# Designing a minibinder against ribosomal-protein-alanine N-acetyltransferase

The target is ribosomal-protein-alanine N-acetyltransferase from Bacteroidota.

Target sequence: MNALPESLLPLAFPELRTERLLLRRFQPSDLENVFRGLSHPDVINYYGVNYTSLEDTQTQLDWFWENERRQTGIWWAVCSADNQLFYGAGGLSSISLAHKKAEIGFWLLPEYWGQGIMPEAMPLIFGYAFGPLGLHRIEGLVETENEICKKAVRKLHFTHEGTMVDCEIKNGRYISLDIFAKLNDAR

Starting binder sequence: MTIEEAARILRERFSDIFRRAARLFRERHGRDDPHAVSQLLYAIDRGDGIEFQLQFWFFVIDDGDITEFYEYYLTVRVRDDDVEIEDFRELR

The predicted pose of the binder on its target:
């Protein structure tokens, strides 16, 4: 059933849509926009990776495609419905079908903050995770000092479950992560 | 026409296909602004056109929470430059 000609594989990737958004597979042409986001001081302040050159940013695209190939994650380019504007990225990583859970990540280019894109796009990713993937639990790990992200995930009805104190080293300093989770309680 | 030619046409017109599928969903369920996942399952050369079957999951989202799921199959036939929805069937 899933043996499609190579020309059809882009359509076989699950695309997520609302009236104004398209979440699609990353393409090589997204490299510059990914670099803009993951080199921007306001984006990378609390994000787990950053890049200092366009060339090194290829590692991010390779990571998206490798996770897709291994079925350990799936990430989308968050775009306007007509695919003319690139807003950011969102996706699932550390997918465990055995435990029916995954971790979620999301970022937007700062010029698109405050336009309701995140609260519209994130539920599409929840829908994919809880529907087609059959997951039960989505986890968000948020640096304790990232109050903007914590406010956003609370508005999306994530529950705070605890704090992992000094659980990572980032730029030579210990950081703590708050654990947020959203459970599949759809009827 | 070849499956590859038909796929190109389907991709070019997919936003319209989505809007038509969303409209059919709204008409059946009375729910506005459904969110959807779409994924191509297969393509078949039928002689007089290429048939594509897509899976659509529609979600109803209320205040950030998903309250309803609907699983649909959409059958689209591409003939020359025409794209027709031939079937829109709920799995359940």
């Amino acid at each position: 059933m899933n043996a499609l000609p190579e020309s059809l594989l882009p359509l076989a990737f699950p695309e997520l849509r609302t009236e104004r958004l398209l979440l699609r597979r990353f393409q090589p042409s997204d490299l510059e926009n990914v670099f803009r986001g993951l080199s921007h001081p306001d984006v990378i302040n609390y994000y787990g990776v950053n890049y200092t050159s366009l060339e090194d940013t290829q590692t991010q695209l390779d990571w998206f495609w490798e996770n897709e190939r291994r079925q350990t994650g799936i990430w989308w380019a968050v775009c306007s419905a007509d695919n003319q504007l690139f807003y950011g990225a969102g996706g699932l990583s550390s997918i465990s079908l055995a435990h029916k859970k995954a971790e979620i990540g999301f970022w937007l280019l700062p010029e698109y903050w405050g336009q309701g894109i995140m609260p519209e796009a994130m539920p599409l990713i929840f829908g994919y995770a809880f529907g087609p993937l059959g997951l039960h639990r989505i986890e968000g790990l948020v640096e304790t000092e990232n109050e903007i992200c914590k406010k956003a995930v609370r508005k999306l009805h994530f529950t705070h479950e605890g704090t992992m104190v000094d659980c990572e080293i980032k730029n030579g300093r210990y950081i703590s992560l708050d654990i947020f989770a959203k459970l599949n309680d759809a009827r | 026409m070849t499956i590859e030619e038909a796929a190109r046409i389907l991709r070019e017109r997919f936003s319209d296909i989505f809007r038509r599928a969303a409209r059919l969903f709204r008409e059946r369920h009375g729910r506005d602004d459904p969110h959807a996942v779409s994924q191509l399952l297969y393509a078949i050369d039928r002689g007089d056109g290429i048939e594509f079957q897509l899976q659509f999951w529609f979600f109803v989202i209320d205040d950030g929470d998903i309250t309803e799921f609907y699983e649909y199959y959409l059958t689209v036939r591409v003939r020359d430059d025409d794209v027709e929805i031939e079937d829109f069937r709920e799995l359940r």

Every structure and binding effect described here is predicted by computation, not measured in a laboratory.

## The first helix and the sheet beside it

If the binder carried A43G, would its predicted binding to the target get stronger?

Result: No, it would stay about the same, so the starting design remains the running best. Ala43, in the binder's first strand, only grazes target Leu4 and Leu8, and glycine makes no lasting contact. Binder Phe14 gains a contact with target Leu11, while binder Ile3 loses one with target Leu8. The alanine's methyl group seems to contribute little.

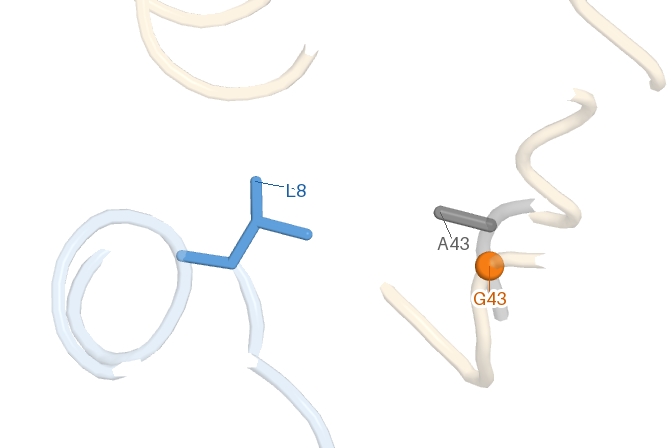
The A43G edit near target Leu8, with the old side chain in gray, the new one in orange and target residues in blue. Dashes in these pictures mark polar contacts in a single prediction; some don't hold up in repeat predictions, and the text doesn't count them.

Where does the E4Y variant land relative to the running best in predicted binding?

Result: On par, and the edit is set aside. Glu4, early in the binder's first helix, rests against target Ser7, and tyrosine does the same. Binder Ile3 also reaches target Pro5. A small polar serine probably offers an aromatic ring little to grip.

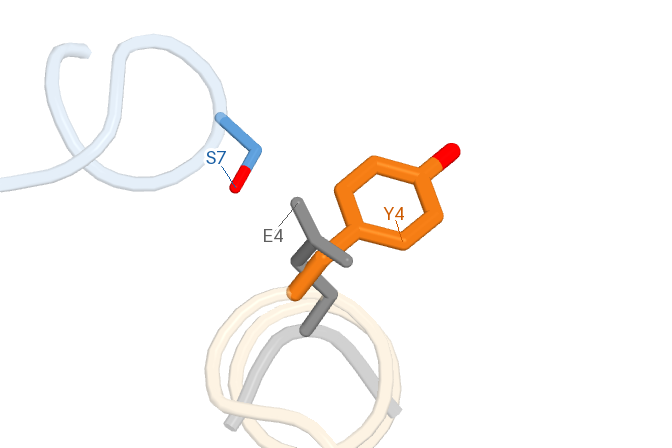
The E4Y edit beside target Ser7.

What does S15D do to predicted affinity for the target?

Result: It leaves it about the same and is not kept. Ser15, in the binder's first helix, skims target Arg17 and Ala81. Aspartate forms a salt bridge with that arginine, but a charge pair near solvent may barely repay the cost of shedding its water.

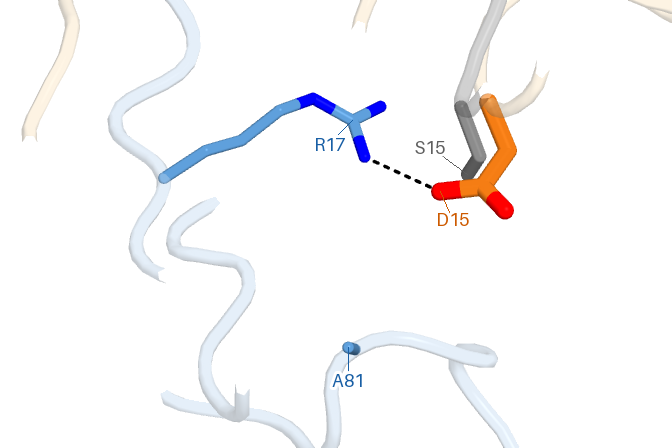
The S15D edit with target Arg17 and Ala81.

Is the R11Y/F69Y variant predicted to improve on the running best?

Result: No, the two are roughly equal, and neither edit is kept. In the binder's first helix, Arg11 hydrogen-bonds to the backbone of target Ser7 and lies against target Leu11. Tyrosine keeps the leucine contact, adds target Pro10 and hydrogen-bonds to target Glu15 instead. In the third strand, replacing Phe69 with tyrosine extends a contact with target Gly131 to Gly127 and Phe130. Binder Phe14 also meets target Leu11. More contact need not mean better predicted binding, although the two edits could be offsetting each other.

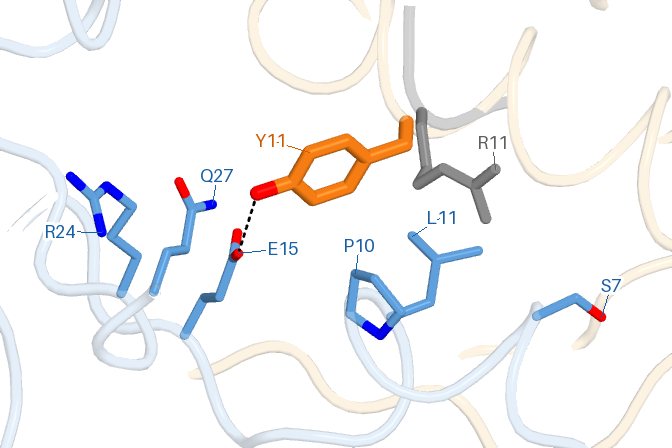
The R11Y edit with target Ser7, Pro10, Leu11 and Glu15.

## Around the target's Arg17 and Thr18

Would A36T be a predicted gain or loss for binding?

Result: Neither, so alanine stays. Ala36, in the binder's first strand, pairs backbone to backbone with target Arg17, as neighbouring strands do in a sheet. Threonine, a compact residue well suited to strands, preserves that hydrogen bond and adds nothing new.

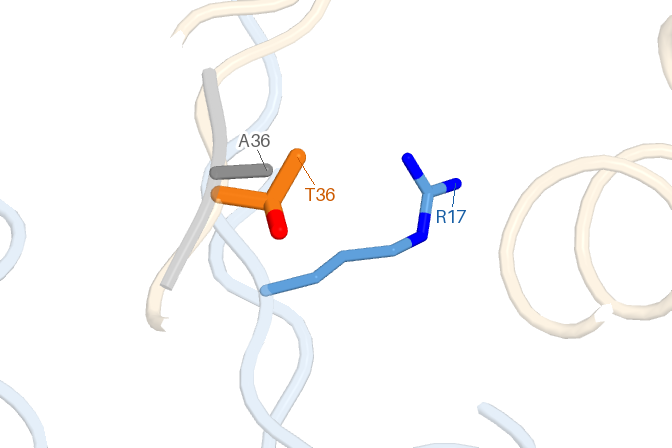
The A36T edit beside target Arg17.

How does S15L change predicted binding to the target?

Result: It boosts binding by a large margin, and this variant becomes the running best. Where the binder's helical Ser15 only brushes the target, leucine settles against target Ala81 and Asp82. Binder Arg19 also gains a salt bridge with target Glu19. Since aspartate made no real difference here, the likely lesson is that this spot rewards nonpolar bulk that fills the gap to the target's loop.

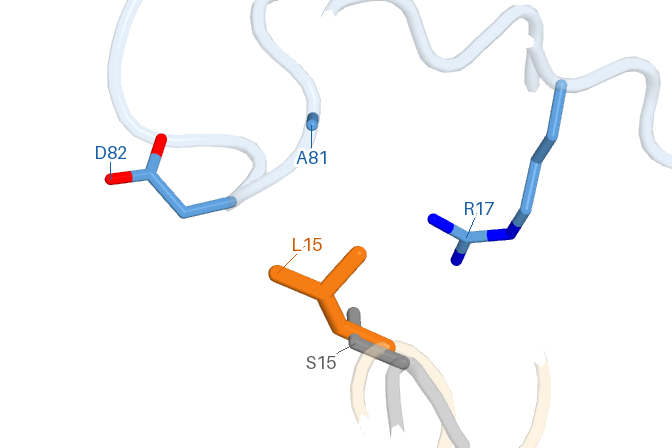
The S15L edit with target Arg17, Ala81 and Asp82.

If the binder also carried H35I, would its predicted binding get stronger?

Result: No, it would weaken instead, and the edit is dropped. His35, in the binder's first strand, sits against target Thr18 and Leu124. Isoleucine touches the same residues, so the contacts do not explain the loss. Histidine's flat, polar ring may simply fit better.

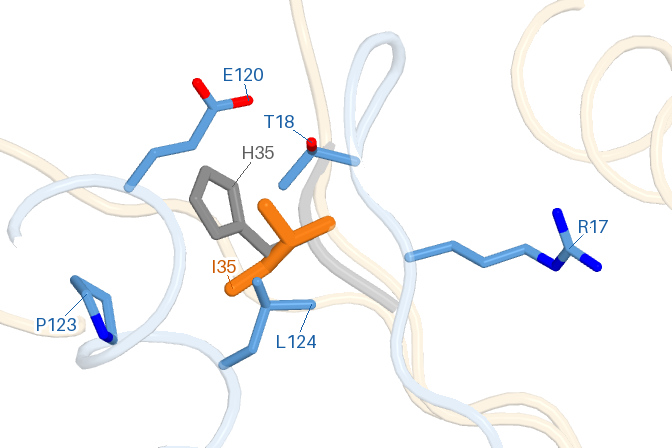
The H35I edit with target Thr18 and Leu124 among the surrounding residues.

## The sheet against the target's helix

Where does the I66H variant land relative to the running best in predicted binding?

Result: Below it, so isoleucine stays. Ile66, in the binder's third strand, leans on target Phe126. Histidine gives that up and only grazes target Asp185. Binder Asp63 and Asp65 also lose their hydrogen bonds to target His157, and Asp63 no longer rests against it, although binder Phe14 gains a contact with target Arg17. A polar ring probably suits this greasy patch poorly and unsettles the neighbouring loop.

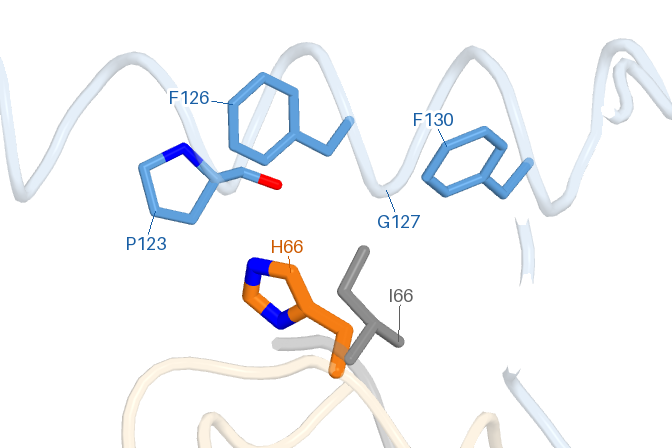
The I66H edit with target Pro123, Phe126, Gly127 and Phe130.

What does F18H/F59W do to predicted affinity for the target?

Result: It reduces it sharply, and both edits are discarded. Phe18, in the binder's first helix, covers target Arg17 and Thr18, whereas histidine holds no stable contact. In the second strand, Phe59 lies on target Gly127, and tryptophan additionally reaches target Leu16 and Leu124. Binder Val37 and Trp57 gain contacts with target Pro14 and Gly131, respectively, but the contacts that arrived with S15L disappear, including the salt bridge from binder Arg19. Losing the phenylalanine may loosen the helix, or the bulky tryptophan may shift the binder; this trial cannot separate the two.

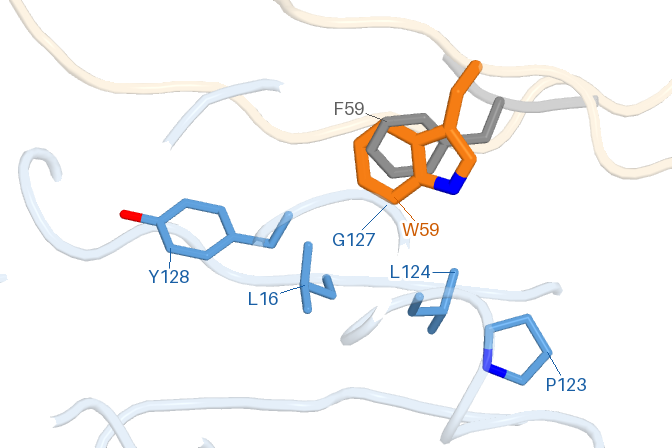
The F59W edit with target Leu16, Pro123, Leu124, Gly127 and Tyr128.

## The edge strand and the flanking loops

Is the P34V variant predicted to improve on the running best?

Result: Yes, it is an improvement and becomes the running best, carrying S15L with it. Pro34, in the loop before the binder's first strand, only skims target Arg17 and Thr18. Valine rests against target Glu19. Binder Phe14, Val37 and Trp57 also pick up target Arg17, Pro14 and Gly131, respectively. Removing proline's rigid ring may let the strand seat more comfortably.

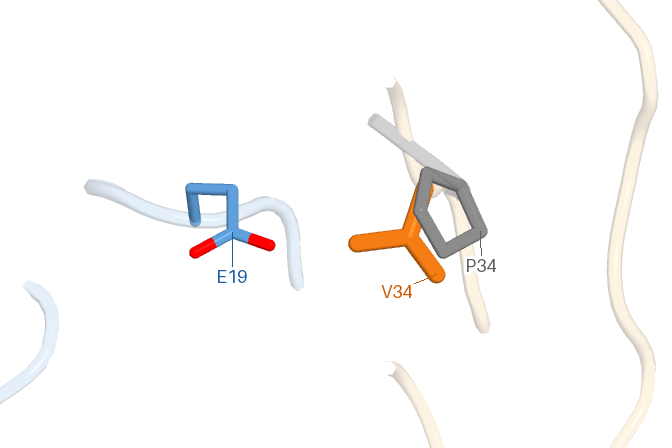
The P34V edit beside target Glu19.

Would S38R/D65S be a predicted gain or loss for binding?

Result: A large loss, and neither edit is kept. Ser38, in the binder's first strand, pairs with the backbone of target Glu15. Arginine keeps that pairing, adds packing and a salt bridge with the glutamate, and hydrogen-bonds to the backbone of target Leu11. In the third strand, Asp65 hydrogen-bonds to target His157, rests against it and forms a salt bridge with target Lys182, while serine hardly reaches either. Binder Phe14 and Trp57 also let go of target Arg17 and Gly131. Losing the aspartate is a plausible cause, but neither edit is tested alone.

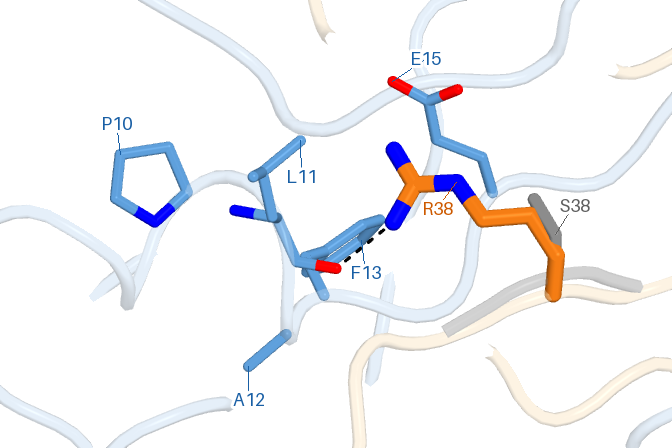
The S38R edit with target Pro10, Leu11, Ala12, Phe13 and Glu15.

How does A36Q change predicted binding to the target?

Result: It erodes binding severely, so alanine stays. With glutamine, the binder's first strand loses its backbone hydrogen bond to target Arg17, and the new residue merely brushes target Glu15 and Leu16. Binder Phe14 loses target Arg17 too, and binder Leu15 leaves target Ala81 and Asp82, though binder Phe59 gains target Leu124. Because threonine was tolerated earlier, glutamine's length may be what pries the strands apart.

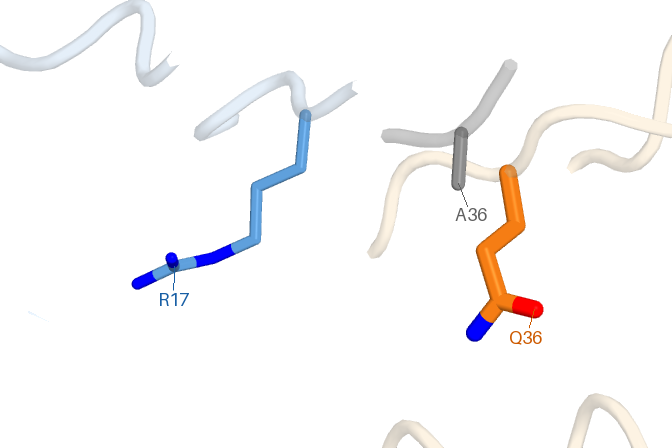
The A36Q edit beside target Arg17.

## Across the binder's sheet

If the binder carried Q53L, would its predicted binding get stronger?

Result: No, it would stay about the same, and the edit is set aside. Position 53, in the binder's second strand, makes no sustained target contact as either glutamine or leucine. A nonpolar side chain presumably has nothing on the target to bury here.

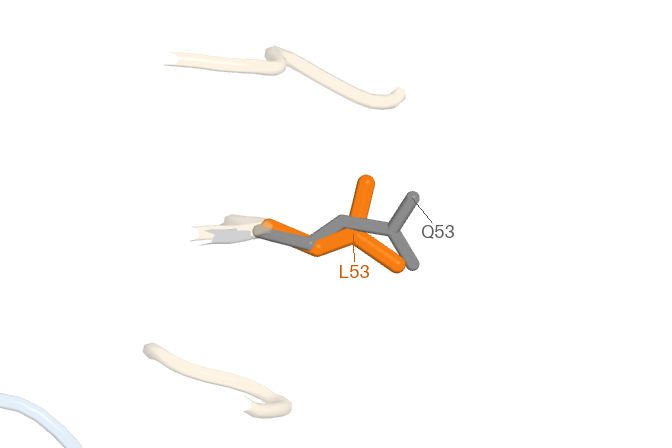
The Q53L edit, with no target residue close enough to be drawn.

Where does the I66V variant land relative to the running best in predicted binding?

Result: On par, and isoleucine is retained. In the running best, the binder's third-strand Ile66 contacts target Phe126 and Gly127, and valine keeps both. Binder Asp63 loses a backbone hydrogen bond to target His157 without evident cost. Taken with the histidine trial, this suggests that a branched nonpolar side chain matters more than its exact size.

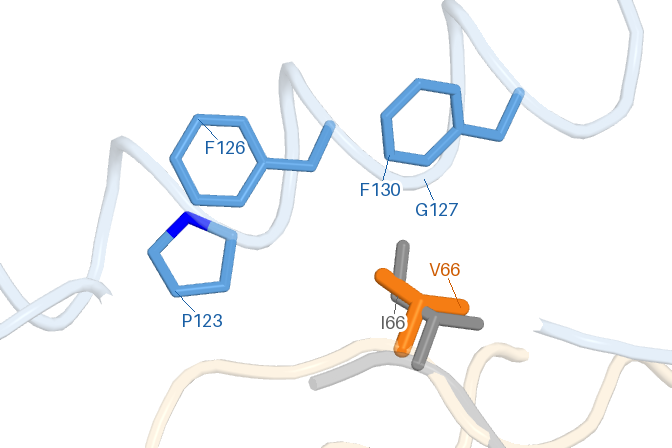
The I66V edit with target Pro123, Phe126, Gly127 and Phe130.

What does L40M do to predicted affinity for the target?

Result: It leaves it essentially alone and is not kept. Leu40, in the binder's first strand, nestles against target Leu8 and Leu11 and pairs with the latter's backbone. Methionine does all this and also touches target Ala12. Binder Phe52 gains target Leu11, while binder Phe14 loses target Arg17. Either nonpolar side chain appears to satisfy this leucine-rich patch.

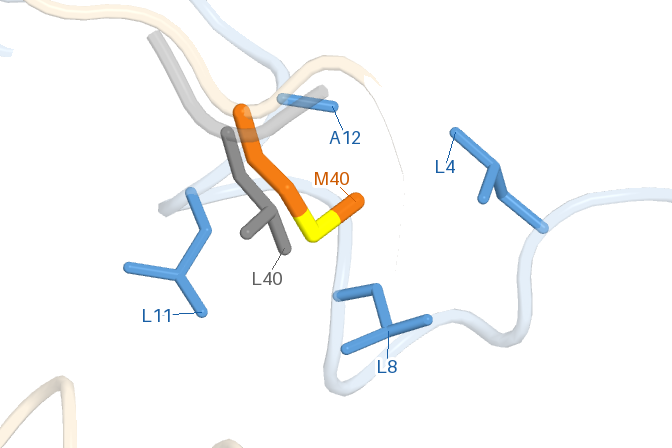
The L40M edit with target Leu4, Leu8, Leu11 and Ala12.

## The rim of the interface

Is the F14R/E51D variant predicted to improve on the running best?

Result: Yes, it is an improvement, and both edits join the running best. Phe14, in the binder's first helix, lies against target Arg17. Arginine instead runs alongside target Glu15 and forms a salt bridge with it. Binder Leu15 now reaches target Arg17, and binder Tyr42 meets target Met1. Position 51, in the second strand, makes no persistent target contact as glutamate or aspartate. The new charge pair is the more visible explanation, but the credit belongs to the two edits together.

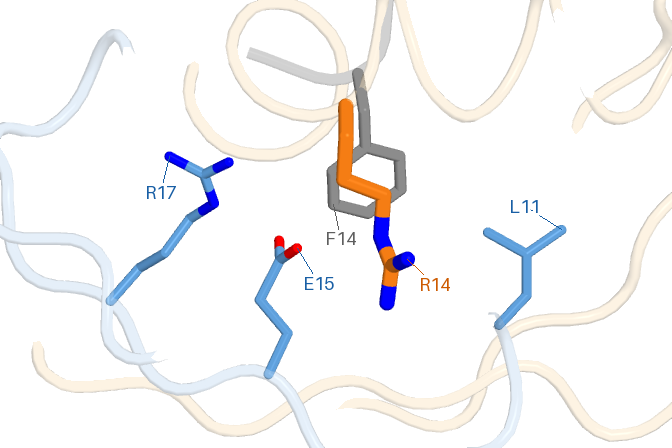
The F14R edit with target Leu11, Glu15 and Arg17.

Would G64H be a predicted gain or loss for binding?

Result: Neither, so glycine stays. Gly64, in the loop before the binder's third strand, hydrogen-bonds through its backbone to target Lys182. Histidine trades this for contact with target Leu156, apparently an even exchange.

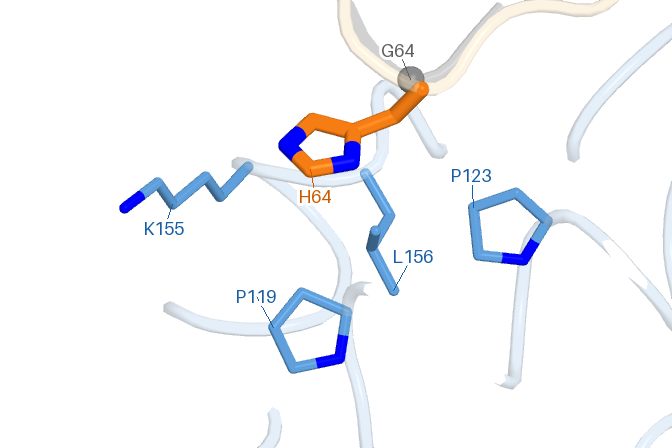
The G64H edit with target Pro119, Pro123, Lys155 and Leu156.

How does T67V change predicted binding to the target?

Result: It leaves binding about as is, and the edit is not kept. Thr67, in the binder's third strand, only grazes target Ala186 and Arg187, as does the similarly shaped valine. The hydroxyl group seems unimportant at this fringe.

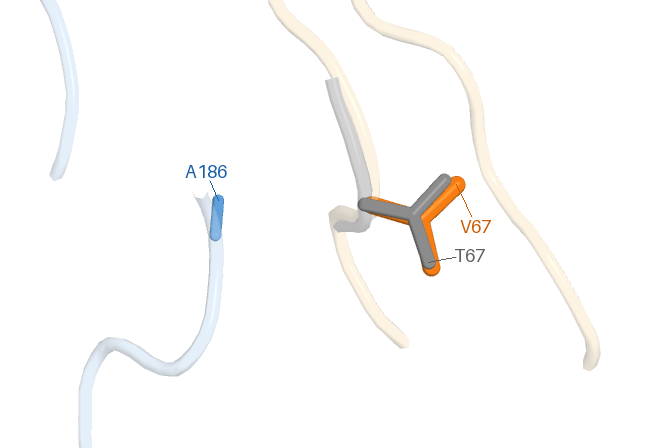
The T67V edit near target Ala186.

## The resulting complex

The overall best design carries F14R/S15L/P34V/E51D. It is predicted to bind far better than the starting design, and its interface is modelled with confidence.

Final binder sequence: MTIEEAARILRERRLDIFRRAARLFRERHGRDDVHAVSQLLYAIDRGDGIDFQLQFWFFVIDDGDITEFYEYYLTVRVRDDDVEIEDFRELR

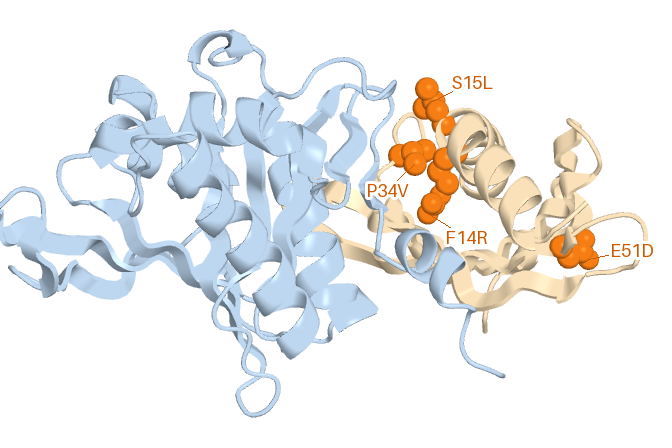
The whole final complex, with the target in pale blue, the binder in pale orange and the side chains that differ from the start as orange spheres.

## What this target wants from a binder

The predictions favor an edge strand whose positions 36, 38 and 40 pair with the backbones of target Arg17, Glu15 and Leu11. Along it, they favor a compact alanine or threonine at 36, histidine over isoleucine at 35, and leucine or methionine at 40 against the target's leucines. Just before the strand, valine does better than proline at 34.

On the binder's helix, they favor leucine at 15 against target Ala81 and Asp82, the largest predicted gain. The best design also keeps Phe18 over target Arg17 and Thr18, and places Arg14 opposite target Glu15, though those positions were only changed in paired edits. Binder Arg19 and Arg26 form salt bridges with target Glu19.

On the binder's sheet, Trp57, Phe59, Ile61 and Phe69 cover the target from Pro123 to Pro132. The predictions favor isoleucine or valine at 66 against target Phe126. Binder Asp63 and Asp65 hold target His157, with Asp65 also reaching target Lys182.

The changes to avoid are a long glutamine at 36, isoleucine at 35, histidine at 66, and the combinations F18H/F59W and S38R/D65S. The edits tried at peripheral positions 4, 43, 53, 64 and 67 make little predicted difference.